# Binding a DUF167 protein: what each side-chain swap changes

A phenylalanine on a loop between two strands is the landmark of this site, on a DUF167 domain-containing protein from a Candidatus Aenigmatarchaeota archaeon. The neighboring strands carry leucines and a threonine, with charged residues around them.

Target: MKVYFMFKPCKTDAAFEIVPQGKLDRKKLIKIILDEFGGKILTDADFLTLIDIGQAKISVSKNNKIMIRGIKEEEKAREVANRIMKHFLH

Starting design, a 94-residue helical minibinder: GEEEEEEEEEEEEDERLYDLIVDALADVLFQADKEEESQLERRMTKIVEAAARSPRAREILDAMYEEIESRPPDDEVARLLRRGHDELRARLFQ

Predicted starting complex, target first:
Amino acid sequence: MKVYFMFKPCKTDAAFEIVPQGKLDRKKLIKIILDEFGGKILTDADFLTLIDIGQAKISVSKNNKIMIRGIKEEEKAREVANRIMKHFLH
Amino acid sequence: GEEEEEEEEEEEEDERLYDLIVDALADVLFQADKEEESQLERRMTKIVEAAARSPRAREILDAMYEEIESRPPDDEVARLLRRGHDELRARLFQ
Repeated sequence: MKVYFMFKPCKTDAAFEIVPQGKLDRKKLIKIILDEFGGKILTDADFLTLIDIGQAKISVSKNNKIMIRGIKEEEKAREVANRIMKHFLH
Repeated sequence: GEEEEEEEEEEEEDERLYDLIVDALADVLFQADKEEESQLERRMTKIVEAAARSPRAREILDAMYEEIESRPPDDEVARLLRRGHDELRARLFQ
């Protein structure tokens, strides 16, 4: 499956959404986030996995909705998103 | 047909409500930053308005609570999620 994503700012929340074109392997996604940023899982419930990466919190919901929370600058949030998603473009 | 369209529209509304609730829970858990508490209150208002029109909000919260309570006793993640869930539920149904 070819994976492509949209990067969508949330106007009211200082948050950004990664919208992949297809479903991602959730375990691989979480591992990549941890490896890339050295973060810590705060919650690992099926409905919500929340990962603290220091500069932000990344959440993954049941439907693999991915949110980058706590970064206000779009360029910085987009860089975080690109670092994660480059692992799915191959 | 017309029944399939209504069923798809209902499923999309449920997914939006689910996402709103999950986002609110994440915001409650993200409580270290006091300046963002006003954002949580605005999100809660949207969920309260949606929940007033639909029994799905309570069903979604009940399912999440069952998952939280299925975790081992004294689980640290369960304690965090339970506190956030209890706060969210208190704001929605008081």

All structures and binding effects here are model predictions, not experimental findings.

Each variant is built on the best design so far, called the reference, and is dropped unless it replaces it. Residues belong to the binder unless marked as the target's.

## Methionine 44 to valine, leucine 80 to arginine, leucine 92 to isoleucine

Leu80, in helix 4, only grazes target Leu42 and Thr43; Met44 and Leu92 make no steady contact. Predicted binding is stronger, and this becomes the reference. Arg80 hydrogen-bonds to the backbone of target Leu42. As the other new residues stay off the target, that bond is the likeliest explanation.

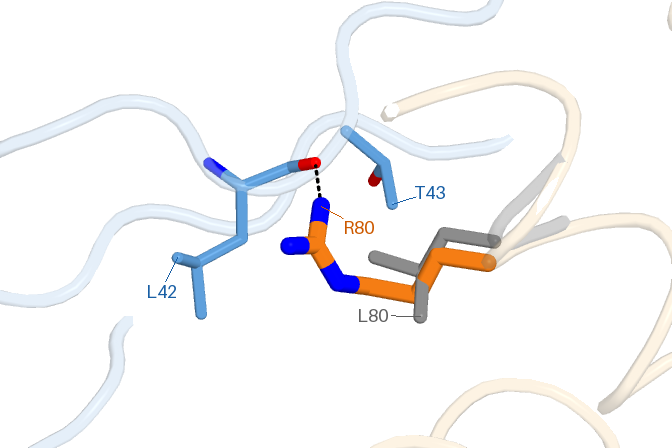
Leucine 80 to arginine, with the old side chain gray, the new one orange, and target Leu42 and Thr43 blue. These views use one predicted model apiece and draw its polar contacts as dashes; only those that persist from model to model count as bonds in the text.

## Glutamate 8 to proline, arginine 71 to lysine

Arg71, in a loop, forms a salt bridge with target Asp44, while Glu8 has no steady partner. The variant ranks higher and takes over as reference. Lys71 hydrogen-bonds to the backbone of target Asp44 and packs against target Ala45, and Leu29 and Val77 gain contacts nearby. The slimmer side chain may allow closer seating, though Pro8 could contribute indirectly.

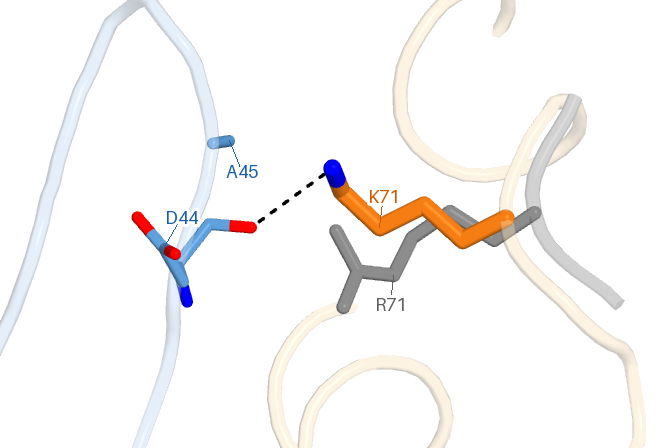
Arginine 71 to lysine, beside target Asp44 and Ala45.

## Aspartate 19 to serine, lysine 71 to leucine

Asp19 hydrogen-bonds to target Asn63, and Lys71 to the target's Asp44 backbone. Predicted binding is much weaker. Both new residues merely brush the target, and the binder shifts. Leucine's side chain cannot donate a hydrogen bond and serine is short, so lost polar anchoring is a plausible cause.

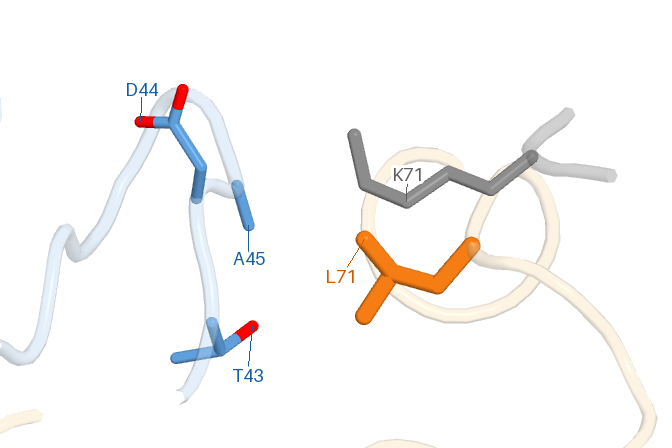
Lysine 71 to leucine, near target Thr43, Asp44 and Ala45.

## Aspartate 23 to tryptophan, alanine 26 to leucine, leucine 81 to methionine

Asp23 pairs with target Lys65, Ala26 rests on target Leu48, and Leu81 on target Thr43 and Phe47. By the model, this variant is far less likely to bind, and it cannot be placed reliably. Removing a salt bridge while adding bulk to helix 1's contact face may prevent a close fit.

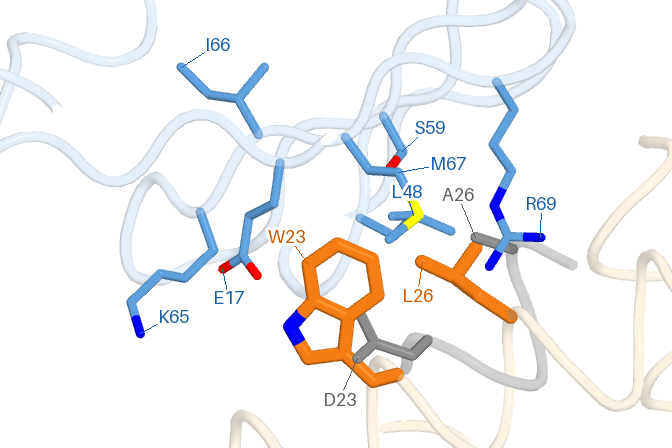
Aspartate 23 to tryptophan and alanine 26 to leucine, near target Leu48, Lys65 and Arg69.

## Glycine 1 to asparagine, phenylalanine 30 to leucine, glutamine 39 to arginine

Phe30 lies against target Lys57, Arg69 and Gly70. Gln39 skims target Thr12, Ala14 and Lys72, and Gly1 has no steady contact. Predicted binding is improved, making this the reference.

Leu30 packs on target Leu50 and Lys57, while Arg39 packs on target Asp13 and hydrogen-bonds to its backbone. Asp19 now pairs with target Lys65, and Asp23 switches to target Arg69. Both the leucine-to-leucine fit and a positive charge beside an aspartate could help.

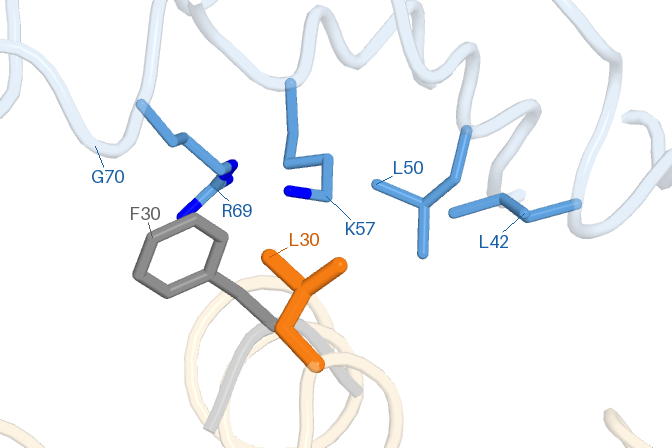
Phenylalanine 30 to leucine, among target Leu50, Lys57 and Arg69.

## Valine 28 to methionine, aspartate 33 to glutamate

Neither Val28, in helix 1, nor Asp33, in the following loop, steadily touches the target. Predicted binding is sharply reduced. The replacements make no steady contact either, so the contacts leave this unexplained.

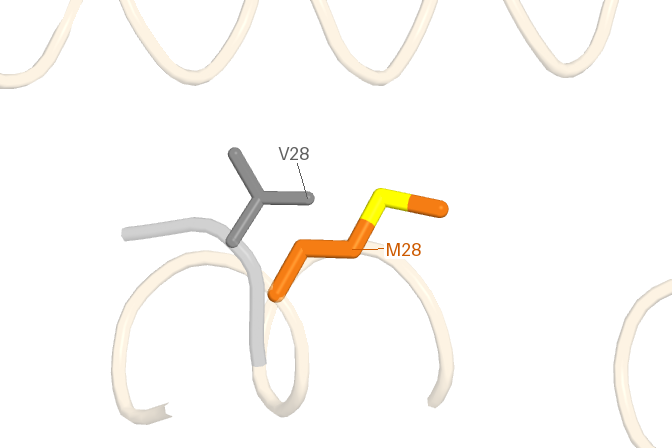
Valine 28 to methionine, with no target residue close enough to draw.

## Leucine 30 to tyrosine, arginine 42 to asparagine, glutamate 67 to arginine

Leu30 sits on target Leu50 and Lys57, and Arg42 grazes target Thr12. Glu67 lies along target Ala45, Asp46 and Phe47, hydrogen-bonding to the aspartate's backbone despite their like charges. The variant ranks far lower. No dependable complex emerges, perhaps because arginine cannot reproduce glutamate's fit against that loop, or because tyrosine crowds its neighbors.

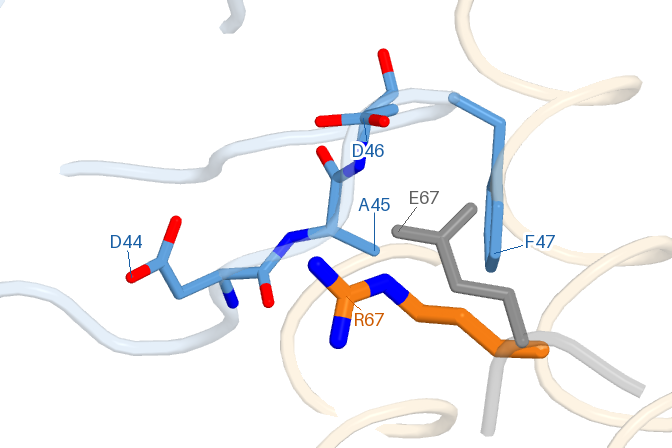
Glutamate 67 to arginine, laid onto the earlier design's pose beside target Ala45, Asp46 and Phe47.

## Leucine 29 to isoleucine, leucine 30 to serine, glutamate 35 to glycine

Leu29 contacts target Thr43 and Leu50, Leu30 contacts target Leu50 and Lys57, and Glu35 pairs with target Lys72. Predicted binding is essentially unchanged, so the reference stays. Ile29 keeps the same partners, Ser30 keeps only the lysine, and the Glu35 salt bridge disappears. New packing of Val22 and Ala26 on target Leu48 may compensate.

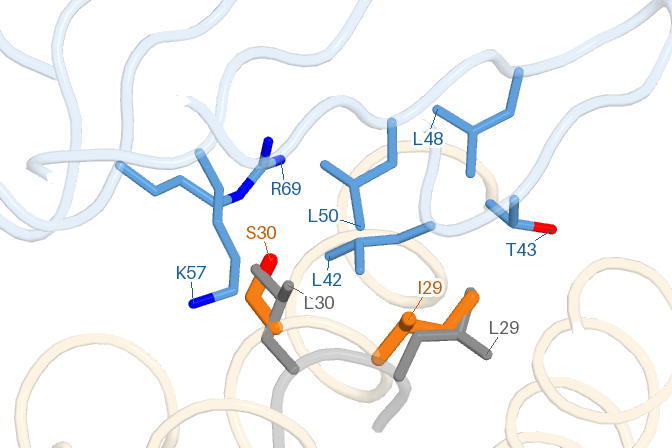
Leucine 29 to isoleucine and leucine 30 to serine, near target Thr43, Leu50 and Lys57.

## Alanine 26 to glutamate, glutamate 35 to arginine, methionine 64 to serine

Ala26 lightly touches target Leu48, Leu50 and Arg69, Glu35 pairs with target Lys72, and Met64 packs on target Phe47. The swaps are predicted to diminish binding greatly, leaving the binder's placement uncertain. Each has a plausible cost: a charge beside leucines, an arginine facing a lysine, and less hydrophobic cover for the ring.

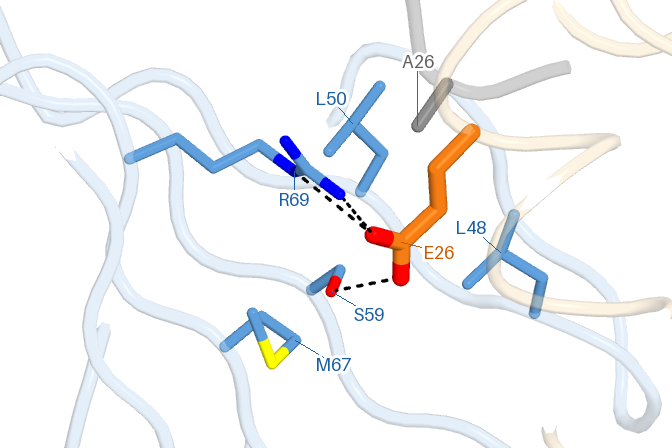
Alanine 26 to glutamate, near target Leu48, Leu50 and Arg69.

## Glutamate 35 to threonine, arginine 42 to aspartate, valine 77 to tryptophan

Val77 packs on target Thr43 and Asp44, Glu35 pairs with target Lys72, and Arg42 skims target Thr12. Predicted binding is far weaker. Trp77 spreads from target Ile41 to Asp44, but Lys71 loses its backbone bond, and Thr35 and Asp42 make no steady contact. The large ring may gain its contacts at the expense of more useful ones.

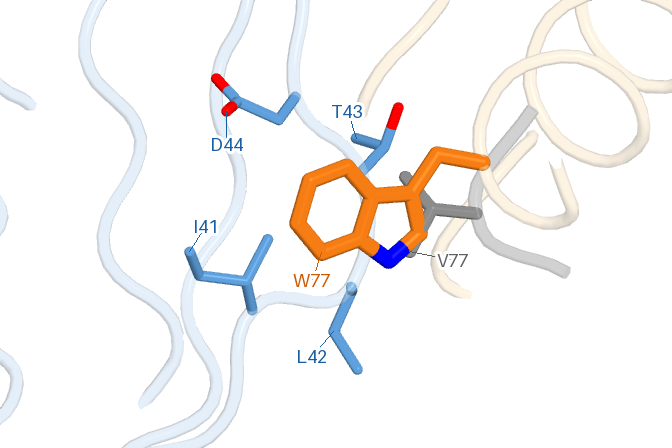
Valine 77 to tryptophan, over target Ile41, Leu42, Thr43 and Asp44.

## Glutamate 35 to glycine, alanine 78 to threonine

Glu35 has its salt bridge to target Lys72; Ala78 has no steady partner. This variant ranks lower. Neither new residue holds a target contact. Losing the bridge may matter, but Gly35 is tolerated in the earlier isoleucine and serine variant, so any cost seems to depend on context.

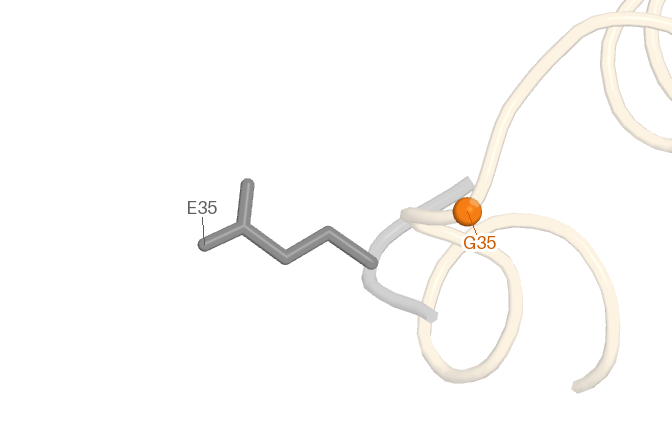
Glutamate 35 to glycine, with the old binder laid onto the new pose and no target residue close enough to draw.

## Arginine 39 to histidine, arginine 80 to lysine, leucine 81 to tyrosine

Arg39 and Arg80 hydrogen-bond to the target backbone at Asp13 and Leu42 respectively, and Leu81 packs on target Thr43 and Phe47. The model rates binding much less likely. His39 keeps only its packing, Lys80 loses steady contact, and Tyr81 retains just the phenylalanine. The missing backbone bonds suggest that arginine's reach and hydrogen-bonding head count for more than charge alone.

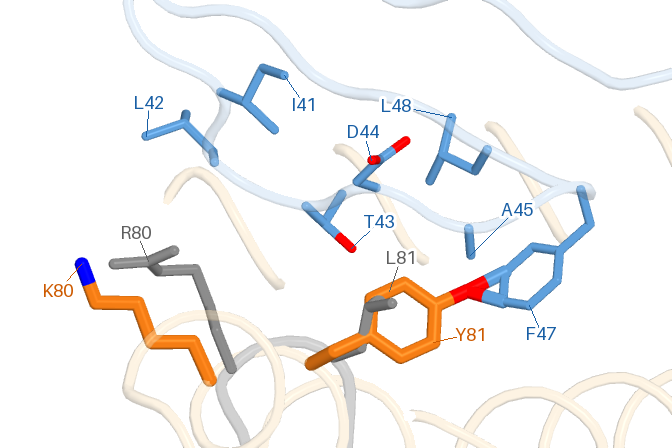
Leucine 81 to tyrosine and arginine 80 to lysine, near target Leu42, Thr43 and Phe47.

## Glutamate 35 to valine, arginine 39 to glutamate, lysine 71 to arginine

Glu35, Arg39 and Lys71 engage target Lys72, Asp13 and Asp44 respectively. Predicted binding is greatly reduced, with no trustworthy docking. Repulsion between Glu39 and target Asp13 is a natural suspect. Arg71 alone seems a less likely cause, since the starting design accommodates it.

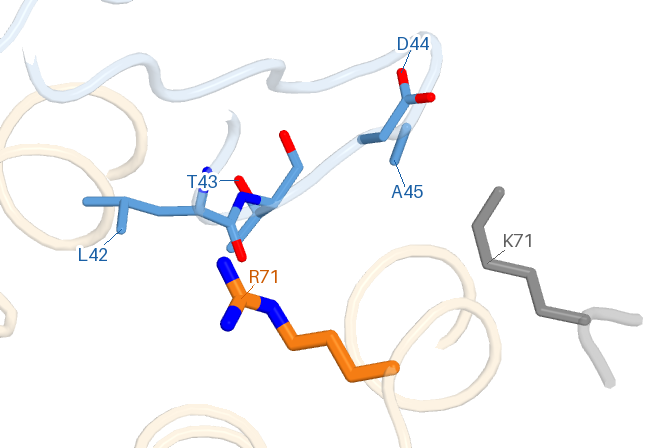
Lysine 71 to arginine, laid onto the earlier design's pose near target Asp44 and Ala45.

## Arginine 39 to alanine, glutamate 87 to alanine

Arg39 packs against and hydrogen-bonds to target Asp13, whereas Glu87 has no steady contact. Predicted binding is weaker. Ala39 only brushes target Thr12, and Ala87 stays off the target. The lost hold on the aspartate is the probable reason, despite new salt bridges from helix 1.

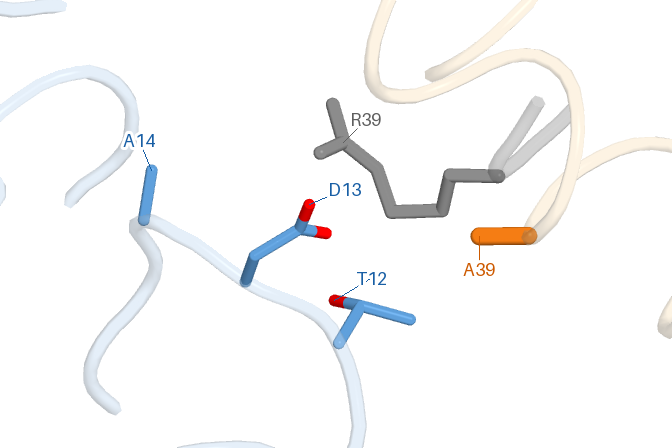
Arginine 39 to alanine, near target Thr12, Asp13 and Ala14.

## Leucine 29 to glutamine, leucine 30 to tryptophan, glutamate 35 to lysine

Both leucines pack on target Leu50, and Glu35 pairs with target Lys72. The variant ranks much lower, and the model finds no convincing placement. Polar glutamine and bulky tryptophan may spoil the hydrophobic fit, while Lys35 could repel the target's lysine.

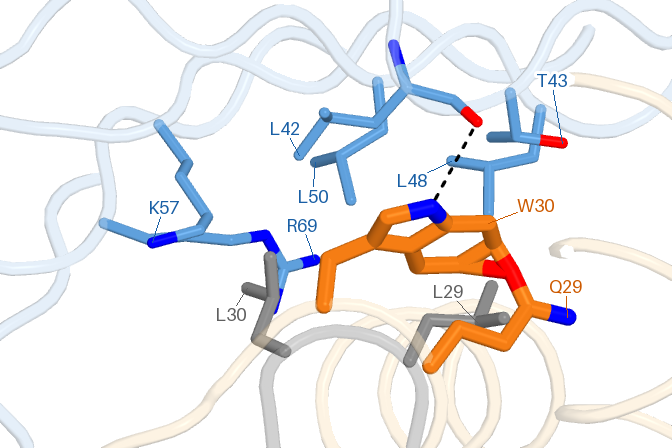
Leucine 30 to tryptophan and leucine 29 to glutamine, near target Thr43, Leu50 and Lys57.

## Valine 77 to proline, alanine 78 to threonine

Val77 rests on target Thr43 and Asp44, and Ala78 has no steady partner. These swaps are predicted to boost binding, and the variant becomes the reference. Pro77 packs on target Ile41 and Thr43; Thr78 makes no steady contact. Proline is compact and often suits the start of a helix, as here. It is the likelier contributor, since Thr78 also appears in a lower-ranked variant.

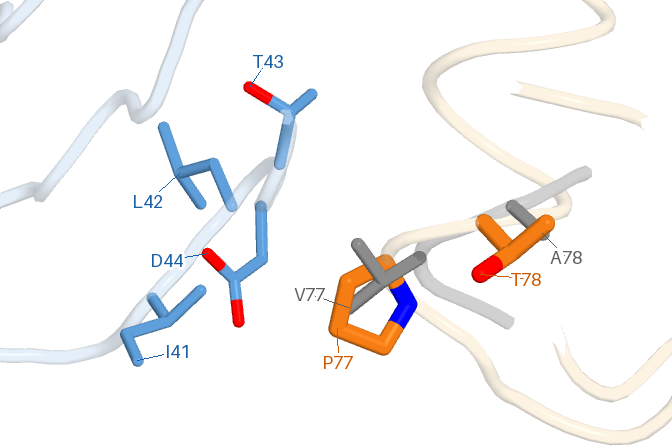
Valine 77 to proline and alanine 78 to threonine, beside target Ile41 through Asp44.

## Leucine 25 to phenylalanine, glutamate 67 to lysine

Leu25 packs on target Phe47 and Leu48, and Glu67 lies along the target's Ala45 to Phe47, bonded to the Asp46 backbone. Predicted binding is much weaker. Lys67 gains a salt bridge with target Asp46 but loses the backbone bond and the flanking packing, while Phe25 no longer contacts target Leu48. Close fit apparently outweighs charge matching here.

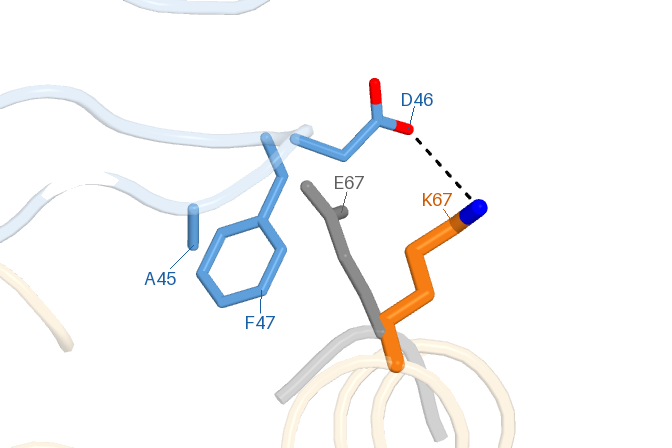
Glutamate 67 to lysine, beside target Ala45, Asp46 and Phe47.

## Leucine 30 to serine, glutamate 41 to alanine

Leu30 covers target Leu50 and Lys57; Glu41 has no steady contact. By the model, binding is less likely. Ser30 hardly reaches the target, Ala41 stays clear, and Leu29 slips off target Leu50. Thinner hydrophobic cover may be responsible: in the earlier, neutral Ser30 variant, Ile29 keeps that contact.

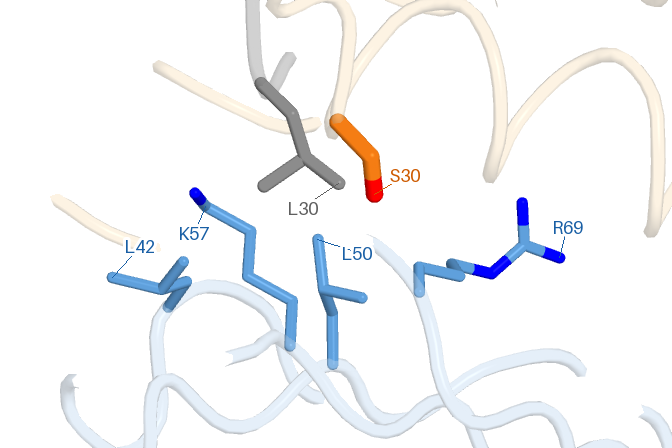
Leucine 30 to serine, near target Leu50, Lys57 and Arg69.

## Leucine 29 to tyrosine, arginine 80 to proline

Leu29 contacts target Thr43 and Leu50. Arg80 packs on target Leu42 and Thr43 and bonds to the leucine's backbone. The variant ranks far lower. Tyr29 extends to target Leu48, which Leu25 loses, and Pro80 has no steady contact. Proline removes the backbone bond and may also distort helix 4, probably outweighing tyrosine's wider reach.

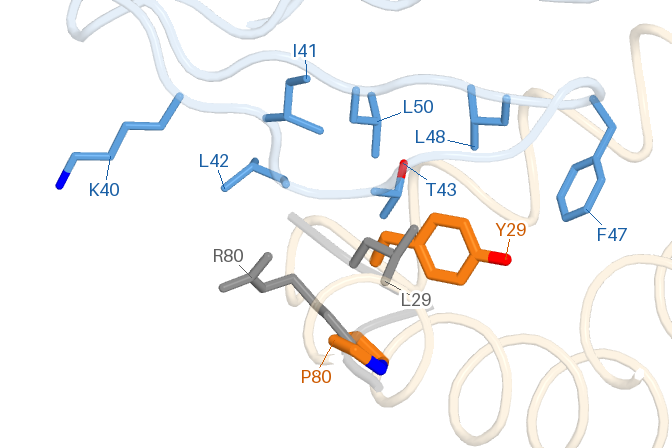
Leucine 29 to tyrosine and arginine 80 to proline, near target Leu42, Thr43, Leu48 and Leu50.

## What this target wants from a binder

The best design is the variant that introduces Pro77 and Thr78. It also carries Asn1, Pro8, Leu30, Arg39, Val44, Lys71, Arg80 and Ile92. It ranks far above the start, with a confidently predicted interface.

Final design: NEEEEEEPEEEEEDERLYDLIVDALADVLLQADKEEESRLERRVTKIVEAAARSPRAREILDAMYEEIESKPPDDEPTRRLRRGHDELRARIFQ

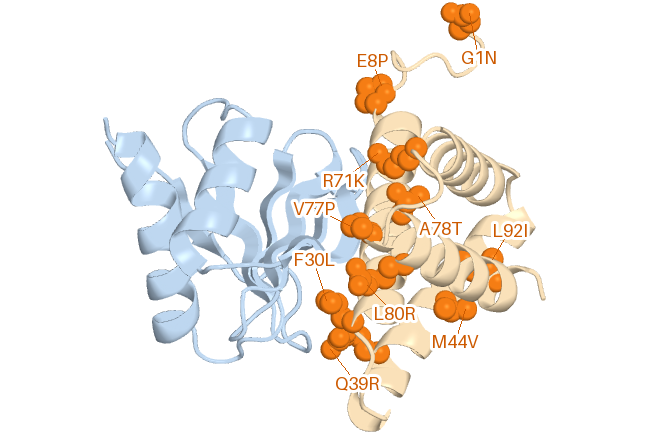
The final complex, with the target pale blue, the binder pale orange, and side chains that differ from the start as orange spheres.

Because the swaps come in groups, individual preferences are inferences. The predictions favor medium-sized hydrophobic side chains at the center: Leu25, Met64, Ile68 and Leu81 around target Phe47, and Leu29 and Leu30 over target Leu50. They also favor a small Ala26 and a compact Pro77.

Around that core, they favor side chains that hydrogen-bond to the target's backbone: Arg80 to Leu42, Lys71 to Asp44 and Glu67 to Asp46. Complementary charges complete the site, with Asp19 and Asp23 facing target Lys65 and Arg69, and Arg39 and Arg43 facing target Asp13.

The predictions argue against large aromatics at positions 23, 25, 29, 30, 77 and 81, against reversing the charge at 35, 39 or 67, and against giving up the backbone hydrogen bonds. Even positions off the interface deserve care, as the swaps at 28 and 33 suggest.